# Side chains at a nanobody interface with a DUF6894 protein

The target was a DUF6894 domain-containing protein from Georhizobium profundi.

Target sequence: MSIPMPRYFFDVIDAAGVHRDQEGQLFPTAQAADDEALIALLDIAREDMPKRRGGSLRIDVRNDQDNSIARKFLEVHQDVIEG

Starting nanobody, numbered sequentially along the chain: QVQLVESGGGLVQAGDSLRLSCAASGRTLGSQIDGWFRQALGKEREFVAVIISAGGTTYYTDSVKGRFTISRDNAKNTVYLQMNSLKPEDTAVYYCARYYITSSDDGETSEPKYYWGQGTQVTVSS

In silico complex, binder last:
Amino acid sequence: MSIPMPRYFFDVIDAAGVHRDQEGQLFPTAQAADDEALIALLDIAREDMPKRRGGSLRIDVRNDQDNSIARKFLEVHQDVIEG
Amino acid sequence: QVQLVESGGGLVQAGDSLRLSCAASGRTLGSQIDGWFRQALGKEREFVAVIISAGGTTYYTDSVKGRFTISRDNAKNTVYLQMNSLKPEDTAVYYCARYYITSSDDGETSEPKYYWGQGTQVTVSS
């Protein structure tokens, strides 16, 4: 007997636009998907934000009924201090 | 661009063990989720196991819990499925899959987030 796992979708939004997830991935619970979204946010930010010298990044988690169930935000602001 | 190649399948008897390997070439930054799926003759492909980035947490379909273990060796870019106490019902083609949460293809709309291997046959005789 196989119990279907729910599918979750991870849209990535940054200054370049929205990268909508059309494939998704199976997770046993919404909490597992939510935890993964946080890790993904930090991994992407580590790669992208030094190149952009900050900015904003968002991941929206959707379930298989296209309902948004979680959002993760990261913003990095830079003040330039001149003498 | 990621390519996945499974190995380790074969013909075994009920009660035996097998270890499947999934060697990946290439990688993309972002969250990497590796999984194993299987498809028995005349059936839909079904989920077997997944290992996620959050602490390396693993999840299994009920029929394999306690018998199968997914693991990952990041240094070798390889994912494993240890299959113990095999049953005839485990007979299937086993596929590894890798899924990424990433923004790495800005402006490139055709790049897949999901990669599949070609599969390896596992046959368990009674």

All structures and binding outcomes here were computed, and none was tested by experiment.

## CDR1 and CDR3

The first mutant was S31G+I101V. Binder S31 in CDR1 hydrogen-bonded to target E36 and rested on A40, while I101 in CDR3 lay against target F10 and A40. With these changes, predicted binding weakened. No reliable pose emerged. Both side chains had shrunk, possibly leaving A40 poorly covered, but neither change could be blamed individually.

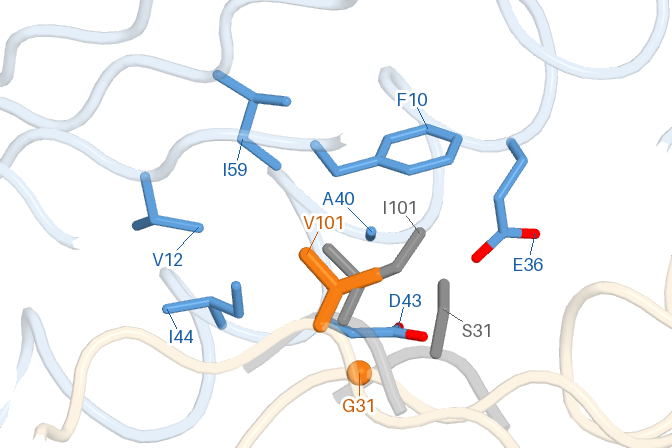
S31G+I101V near target F10, E36 and A40, with old side chains gray, new ones orange and target residues blue. Each close-up shows one of several predicted models, with close polar atoms joined by dashes; the text goes by what most predictions agree on, which may be fewer bonds.

Next came L29R+K113Y. Binder L29 touched target E47, and K113 lay on target H19 and hydrogen-bonded to the backbone of F10 and to E23. Swapping in the pair gave a stronger predicted binder, which became the working design. Y113 hydrogen-bonded to the backbones of target F10 and H19 and spread across H19, R20 and D21, while R29 only grazed target D43. A broad ring with a polar tip plausibly suited this strand and loop, though the changes were not tested separately.

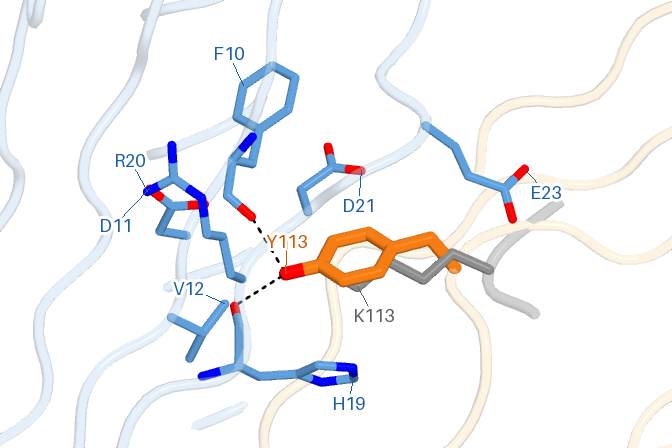
K113Y beside target F10, H19, R20 and D21.

Y99W replaced a CDR3 tyrosine that contacted target F10, D21, G24 and Q25 and hydrogen-bonded to D21. There was reason to expect much weaker binding. W99 retained only Q25, and several contacts elsewhere disappeared. In this setting, the larger ring apparently could not reproduce tyrosine's fit.

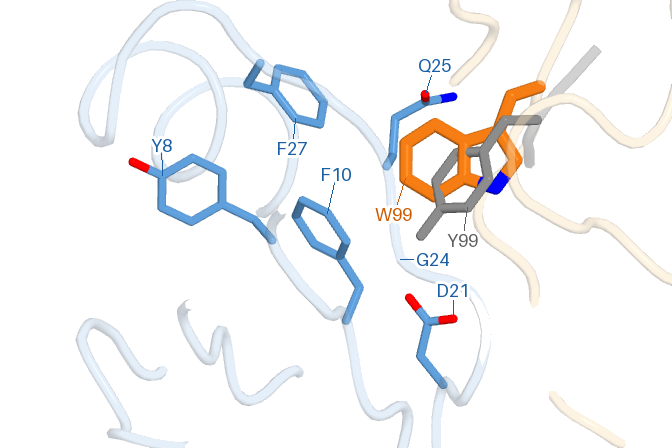
Y99W among target F10, D21, G24 and Q25.

In G30S+Y114H, binder G30 had a backbone hydrogen bond to target D43, and Y114 touched target E23 and hydrogen-bonded to Q25. According to the prediction, this mutant bound about as well as the working design, which was retained. S30 kept the backbone bond, and H114 bonded to both E23 and Q25. Binder S31 and S53 lost bonds to target E36, so gains and losses may have cancelled.

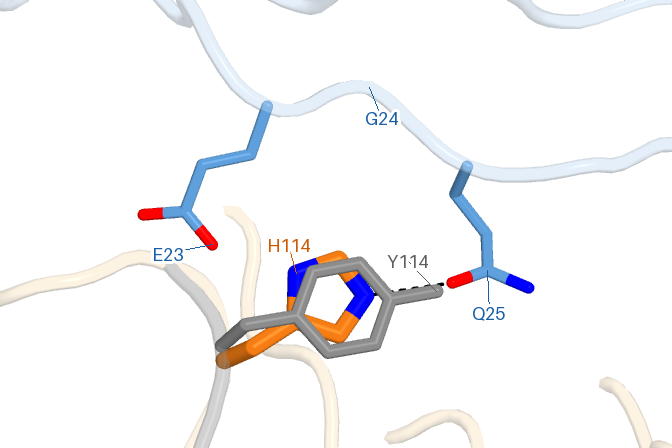
Y114H beside target E23, G24 and Q25.

S31Y+I101D altered a serine that sat against target E36, I39, A40 and D43, and the isoleucine on target F10 and A40. The takeaway from the model was that binding deteriorated sharply. The complex had no dependable pose. Tyrosine may have crowded the helix, and burying aspartate against nonpolar residues would be costly.

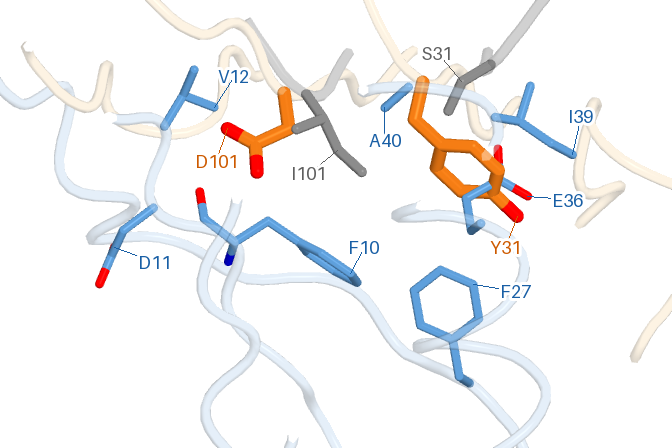
S31Y+I101D laid onto the earlier design's pose, near target F10, E36 and A40.

I101V+Y113R changed the same isoleucine along with the tyrosine covering target H19, R20 and D21. With this pair, modelled binding weakened. V101 still reached F10 and A40. R113 kept the bonds to the target backbone and formed a salt bridge with D21, but no longer lay on H19 or R20. The charge pair perhaps failed to make up for reduced nonpolar contact.

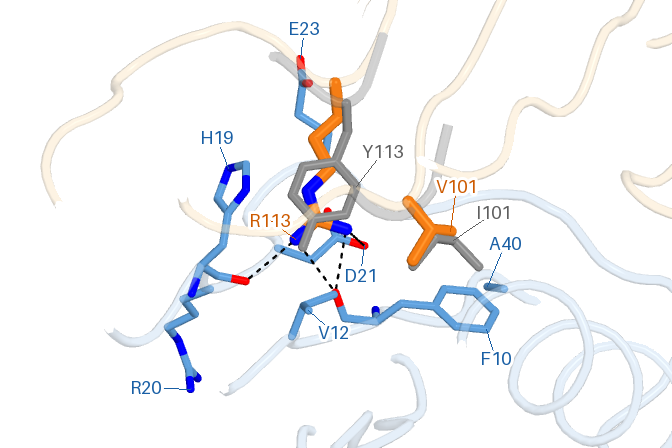
I101V+Y113R near target F10, H19, D21 and A40.

In R27S+S31T, binder R27 only brushed target E47, whereas S31 met the helix from target E36 to D43. Swapping in these residues left a weaker predicted binder. S27 made no lasting contact, and T31 kept A40 and D43 but lost E36 and I39. Threonine's extra methyl group may have fitted poorly, although the loss of arginine near an acidic surface could also have mattered.

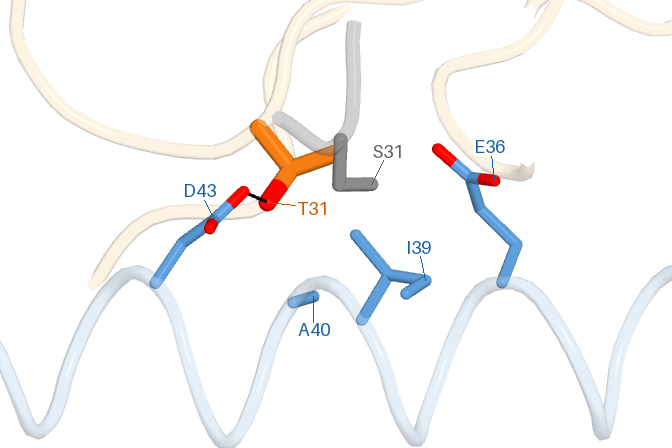
S31T against target E36, I39, A40 and D43.

Y99K returned to the tyrosine lying between target F10, D21, G24 and Q25. Binding was expected to be weaker. K99 formed a salt bridge with D21 and kept G24 and Q25, but lost F10, and binder Y113 lost its bond to the F10 backbone. Pairing charges seemed a poor trade for a ring against F10.

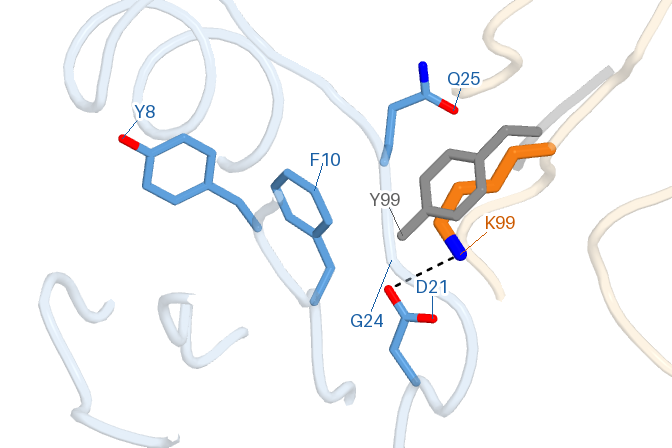
Y99K among target F10, D21, G24 and Q25.

## The target's F27 loop and F10 patch

I52Y changed a CDR2 residue whose only contact was target F27. According to the prediction, the mutant bound better than the working design, and it took over that role. Y52 lay against both F27 and P28 and hydrogen-bonded to the backbone of target L26. The ring's wider reach and its polar tip probably outweighed two backbone bonds lost between CDR1 and target D43.

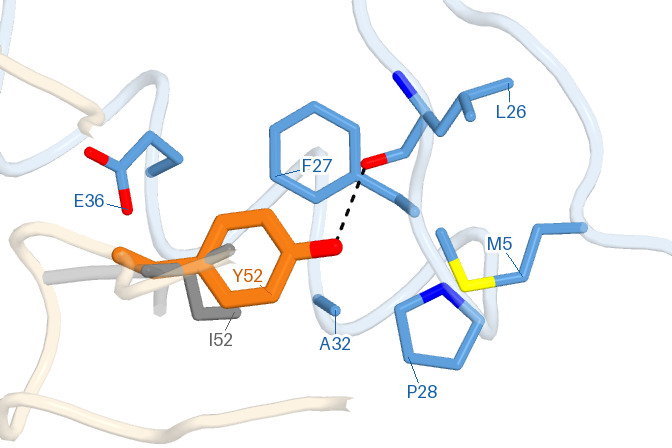
I52Y beside target L26, F27 and P28.

I101Y put a ring where isoleucine touched target F10 and A40. Here the computed result was a steep decline in binding. Y101 added contacts with target E36 and I44, including a hydrogen bond to E36, but binder S31 lost target A40 and binder Y99 lost target F10 and G24. The rigid ring seemed to make its contacts at its neighbors' expense.

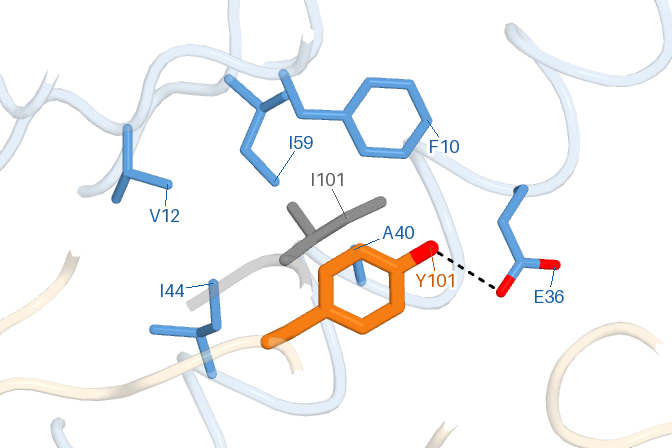
Y99's neighbor site, I101Y, among target F10, E36, A40 and I44.

Y99W was then tried with Y52 in place, the old tyrosine still touching target F10, D21, G24 and Q25. With this change, predicted binding weakened. W99 reached F10 as well as Q25 this time, but lacked G24 and the hydrogen bond to D21. Nothing elsewhere appeared to compensate.

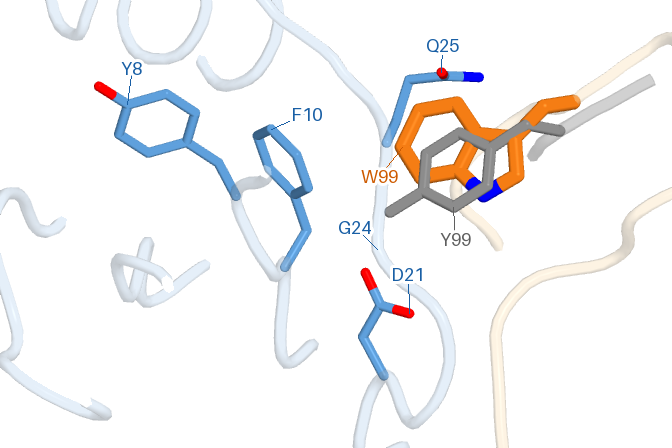
Y99W near target F10, D21 and Q25.

I33K+Y52K replaced two residues that shared target F27. Binder I33 also touched target Q25 and E36, and Y52 held target L26 and P28. Swapping in the lysines left a far weaker predicted binder. No trustworthy pose was found, probably because two charged chains made poor partners for a phenylalanine ring.

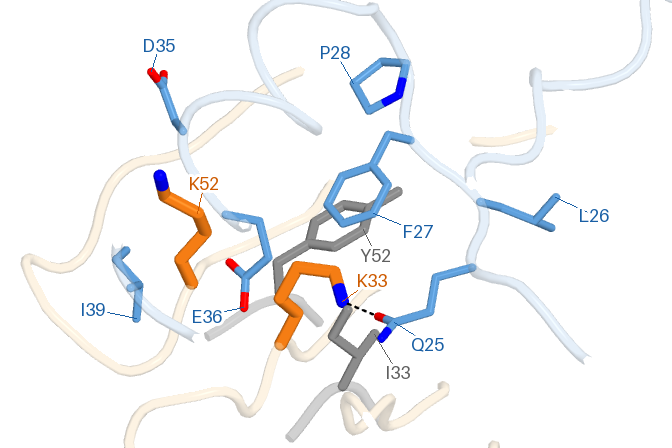
I33K+Y52K near target Q25, F27, P28 and E36.

## CDR3 along the target's H19–Q25 stretch

P112F changed a CDR3 proline that made only glancing contact with target E23. There was reason to expect weaker binding. F112 found no stable partner, and the adjacent Y113 lost its bonds to the backbones of target F10 and H19. Proline restricts the backbone, so it may have served mainly to position Y113.

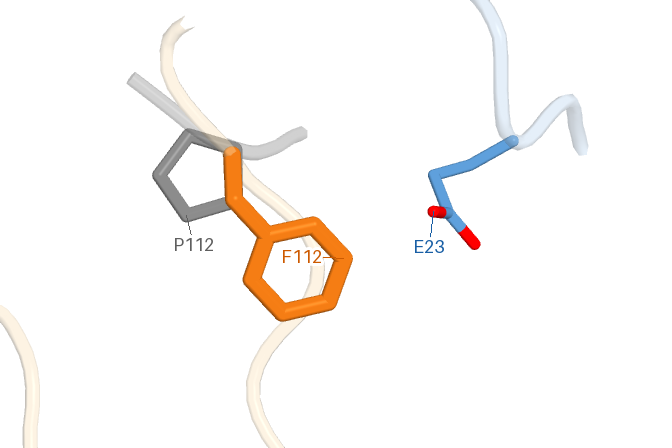
P112F beside target E23.

In Y113R+Y114W, binder Y113 bonded to target F10, H19 and E23 and covered H19 through D21, while Y114 met target E23 and Q25. The mutant was predicted to bind far worse than the working design. W114 engaged E23, G24 and Q25, but R113 merely skimmed E23, and binder T102 lost its bond to H19. Losing the hold on the target's strands was the likely cost, whether arginine or the adjacent tryptophan caused it.

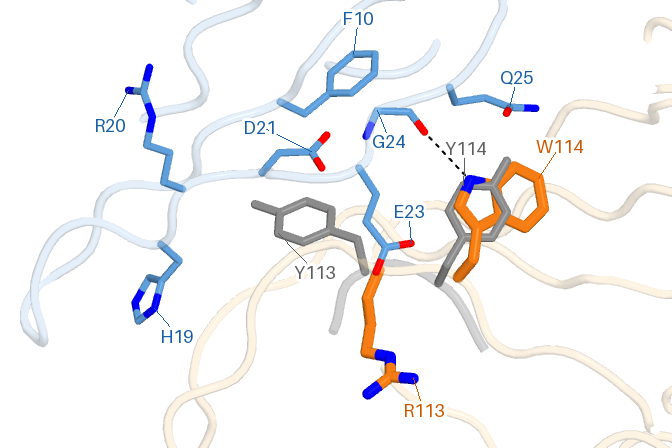
Y113R+Y114W along target F10, H19, E23 and Q25.

## The surface around target F10

I101M+S104T changed the isoleucine on target F10 and A40 and a CDR3 serine resting on target H19. The takeaway was that predicted binding improved, and both changes entered the working design. M101 kept its partners and extended to target I59, while T104 stayed on H19. Binder R27 also gained a salt bridge to target E47. Flexible methionine may have reached further without tyrosine's crowding, but its contribution was not isolated.

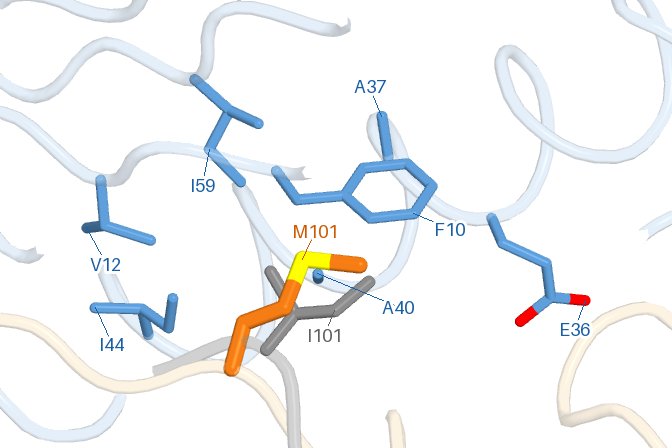
I101M among target F10, V12, A40 and I59.

In S31D+Y52W, binder S31 touched target I39 and A40 and hydrogen-bonded to D43, while Y52 met target L26, F27, P28 and E36. With these changes, computed binding weakened greatly. The model could not place the binder reliably. Aspartate would have faced the like charge of D43, and tryptophan lacked the hydroxyl suited to the L26 backbone, so either might have been responsible.

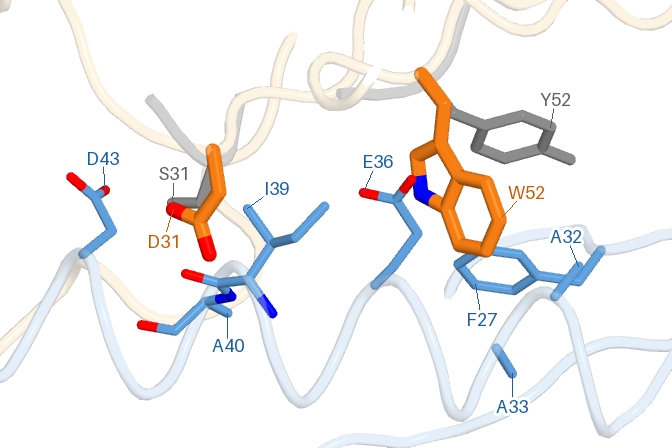
S31D+Y52W laid onto the earlier design's pose, near target F27, E36 and D43.

Y99L+Y113H replaced two tyrosines that both contacted target D21. Binder Y99 also touched target G24 and Q25, and Y113 bonded to the backbones of target F10 and H19. Swapping in the smaller residues left a much weaker predicted binder. The pose shifted, with L99 keeping only Q25 and H113 making no consistent contact. The two large rings had probably helped hold CDR3 in register.

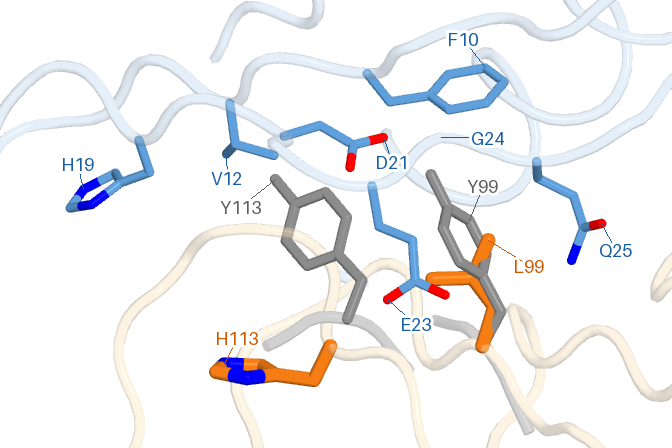
Y99L+Y113H near target F10, H19, D21 and Q25.

Y59Q+Y99W combined a CDR2 site resting on target M5 and P28 with the tyrosine touching target D21, G24 and Q25. There was reason to expect stronger binding, and this mutant became the working design. Q59 kept both partners, and W99 lay on target F10 and Q25. Binder M101 now reached target V12, and binder T109 paired backbone to backbone with target V18. Y99W alone had twice lowered predicted binding, so the gain presumably depended on Q59, on the recently added M101 and T104, or on their combination.

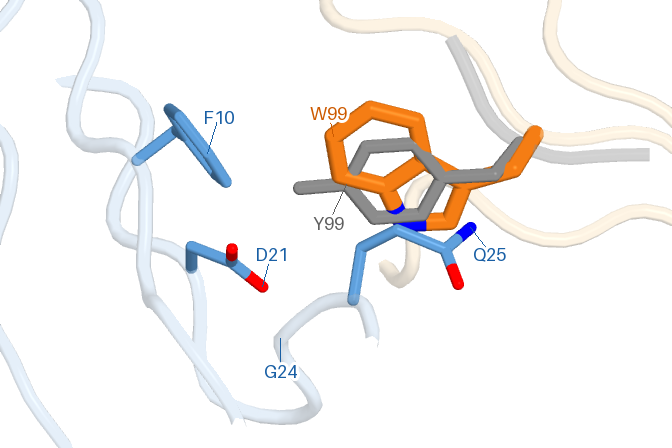
Y99W beside target F10, G24 and Q25.

Y113E replaced the tyrosine that lay on target F10, H19 and D21 and bonded to the backbones of F10 and H19. According to the prediction, it bound far worse than the working design. No credible pose remained. Glutamate removed the ring and brought negative charge near target D21 and E23, both plausible causes.

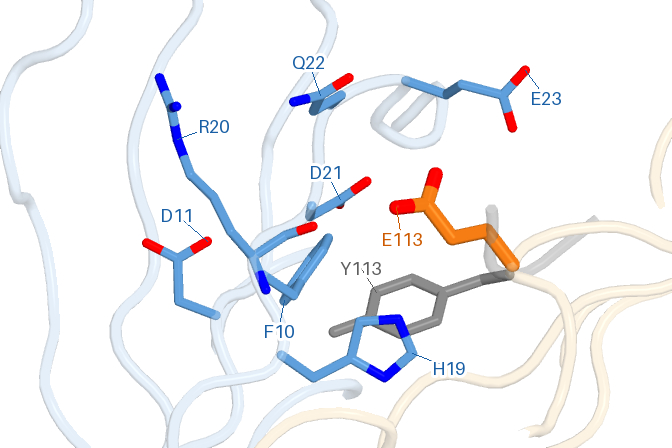
Y113E laid onto the earlier design's pose, near target F10, H19, D21 and E23.

## What the target wants from a binder

The best design overall carried L29R+I52Y+Y59Q+Y99W+I101M+S104T+K113Y. It had a confidently modelled interface and was predicted to bind far better than the starting nanobody.

Final sequence: QVQLVESGGGLVQAGDSLRLSCAASGRTRGSQIDGWFRQALGKEREFVAVIYSAGGTTQYTDSVKGRFTISRDNAKNTVYLQMNSLKPEDTAVYYCARWYMTSTDDGETSEPYYYWGQGTQVTVSS

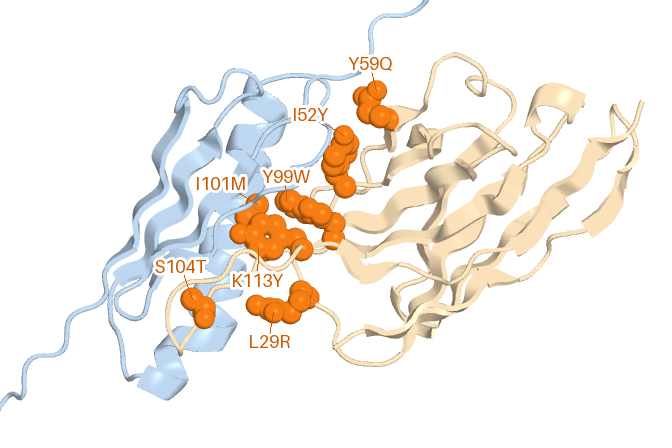
The final complex, with the target pale blue, the binder pale orange and side chains that differ from the start as orange spheres.

The predictions favored tyrosine at binder positions 52 and 113, where a ring could cover target surface while a hydroxyl reached target backbone. Y52 served the L26–P28 loop, with nonpolar I33 sharing target F27. Y113 served target F10 and H19, apparently positioned by P112.

Around target F10, they favored a flexible nonpolar chain at binder 101, with methionine in the best design, and an aromatic ring at 99. The choice of ring depended on context, since tryptophan came out ahead only alongside Q59, M101 and T104.

Along the target's acidic helix, the favored design kept a small serine at binder 31, with R27 and R29 forming salt bridges to target E47 and D43. Every mutant that replaced S31 fared worse, though each carried a second change.

The predictions argued against acidic residues at binder 31, 101 and 113, lysines around target F27, and a bulky ring at 101. They also disfavored trading the rings at 99 or 113 for salt bridges to target D21. Added contacts were no guarantee of better predicted binding, particularly when neighboring residues lost their own.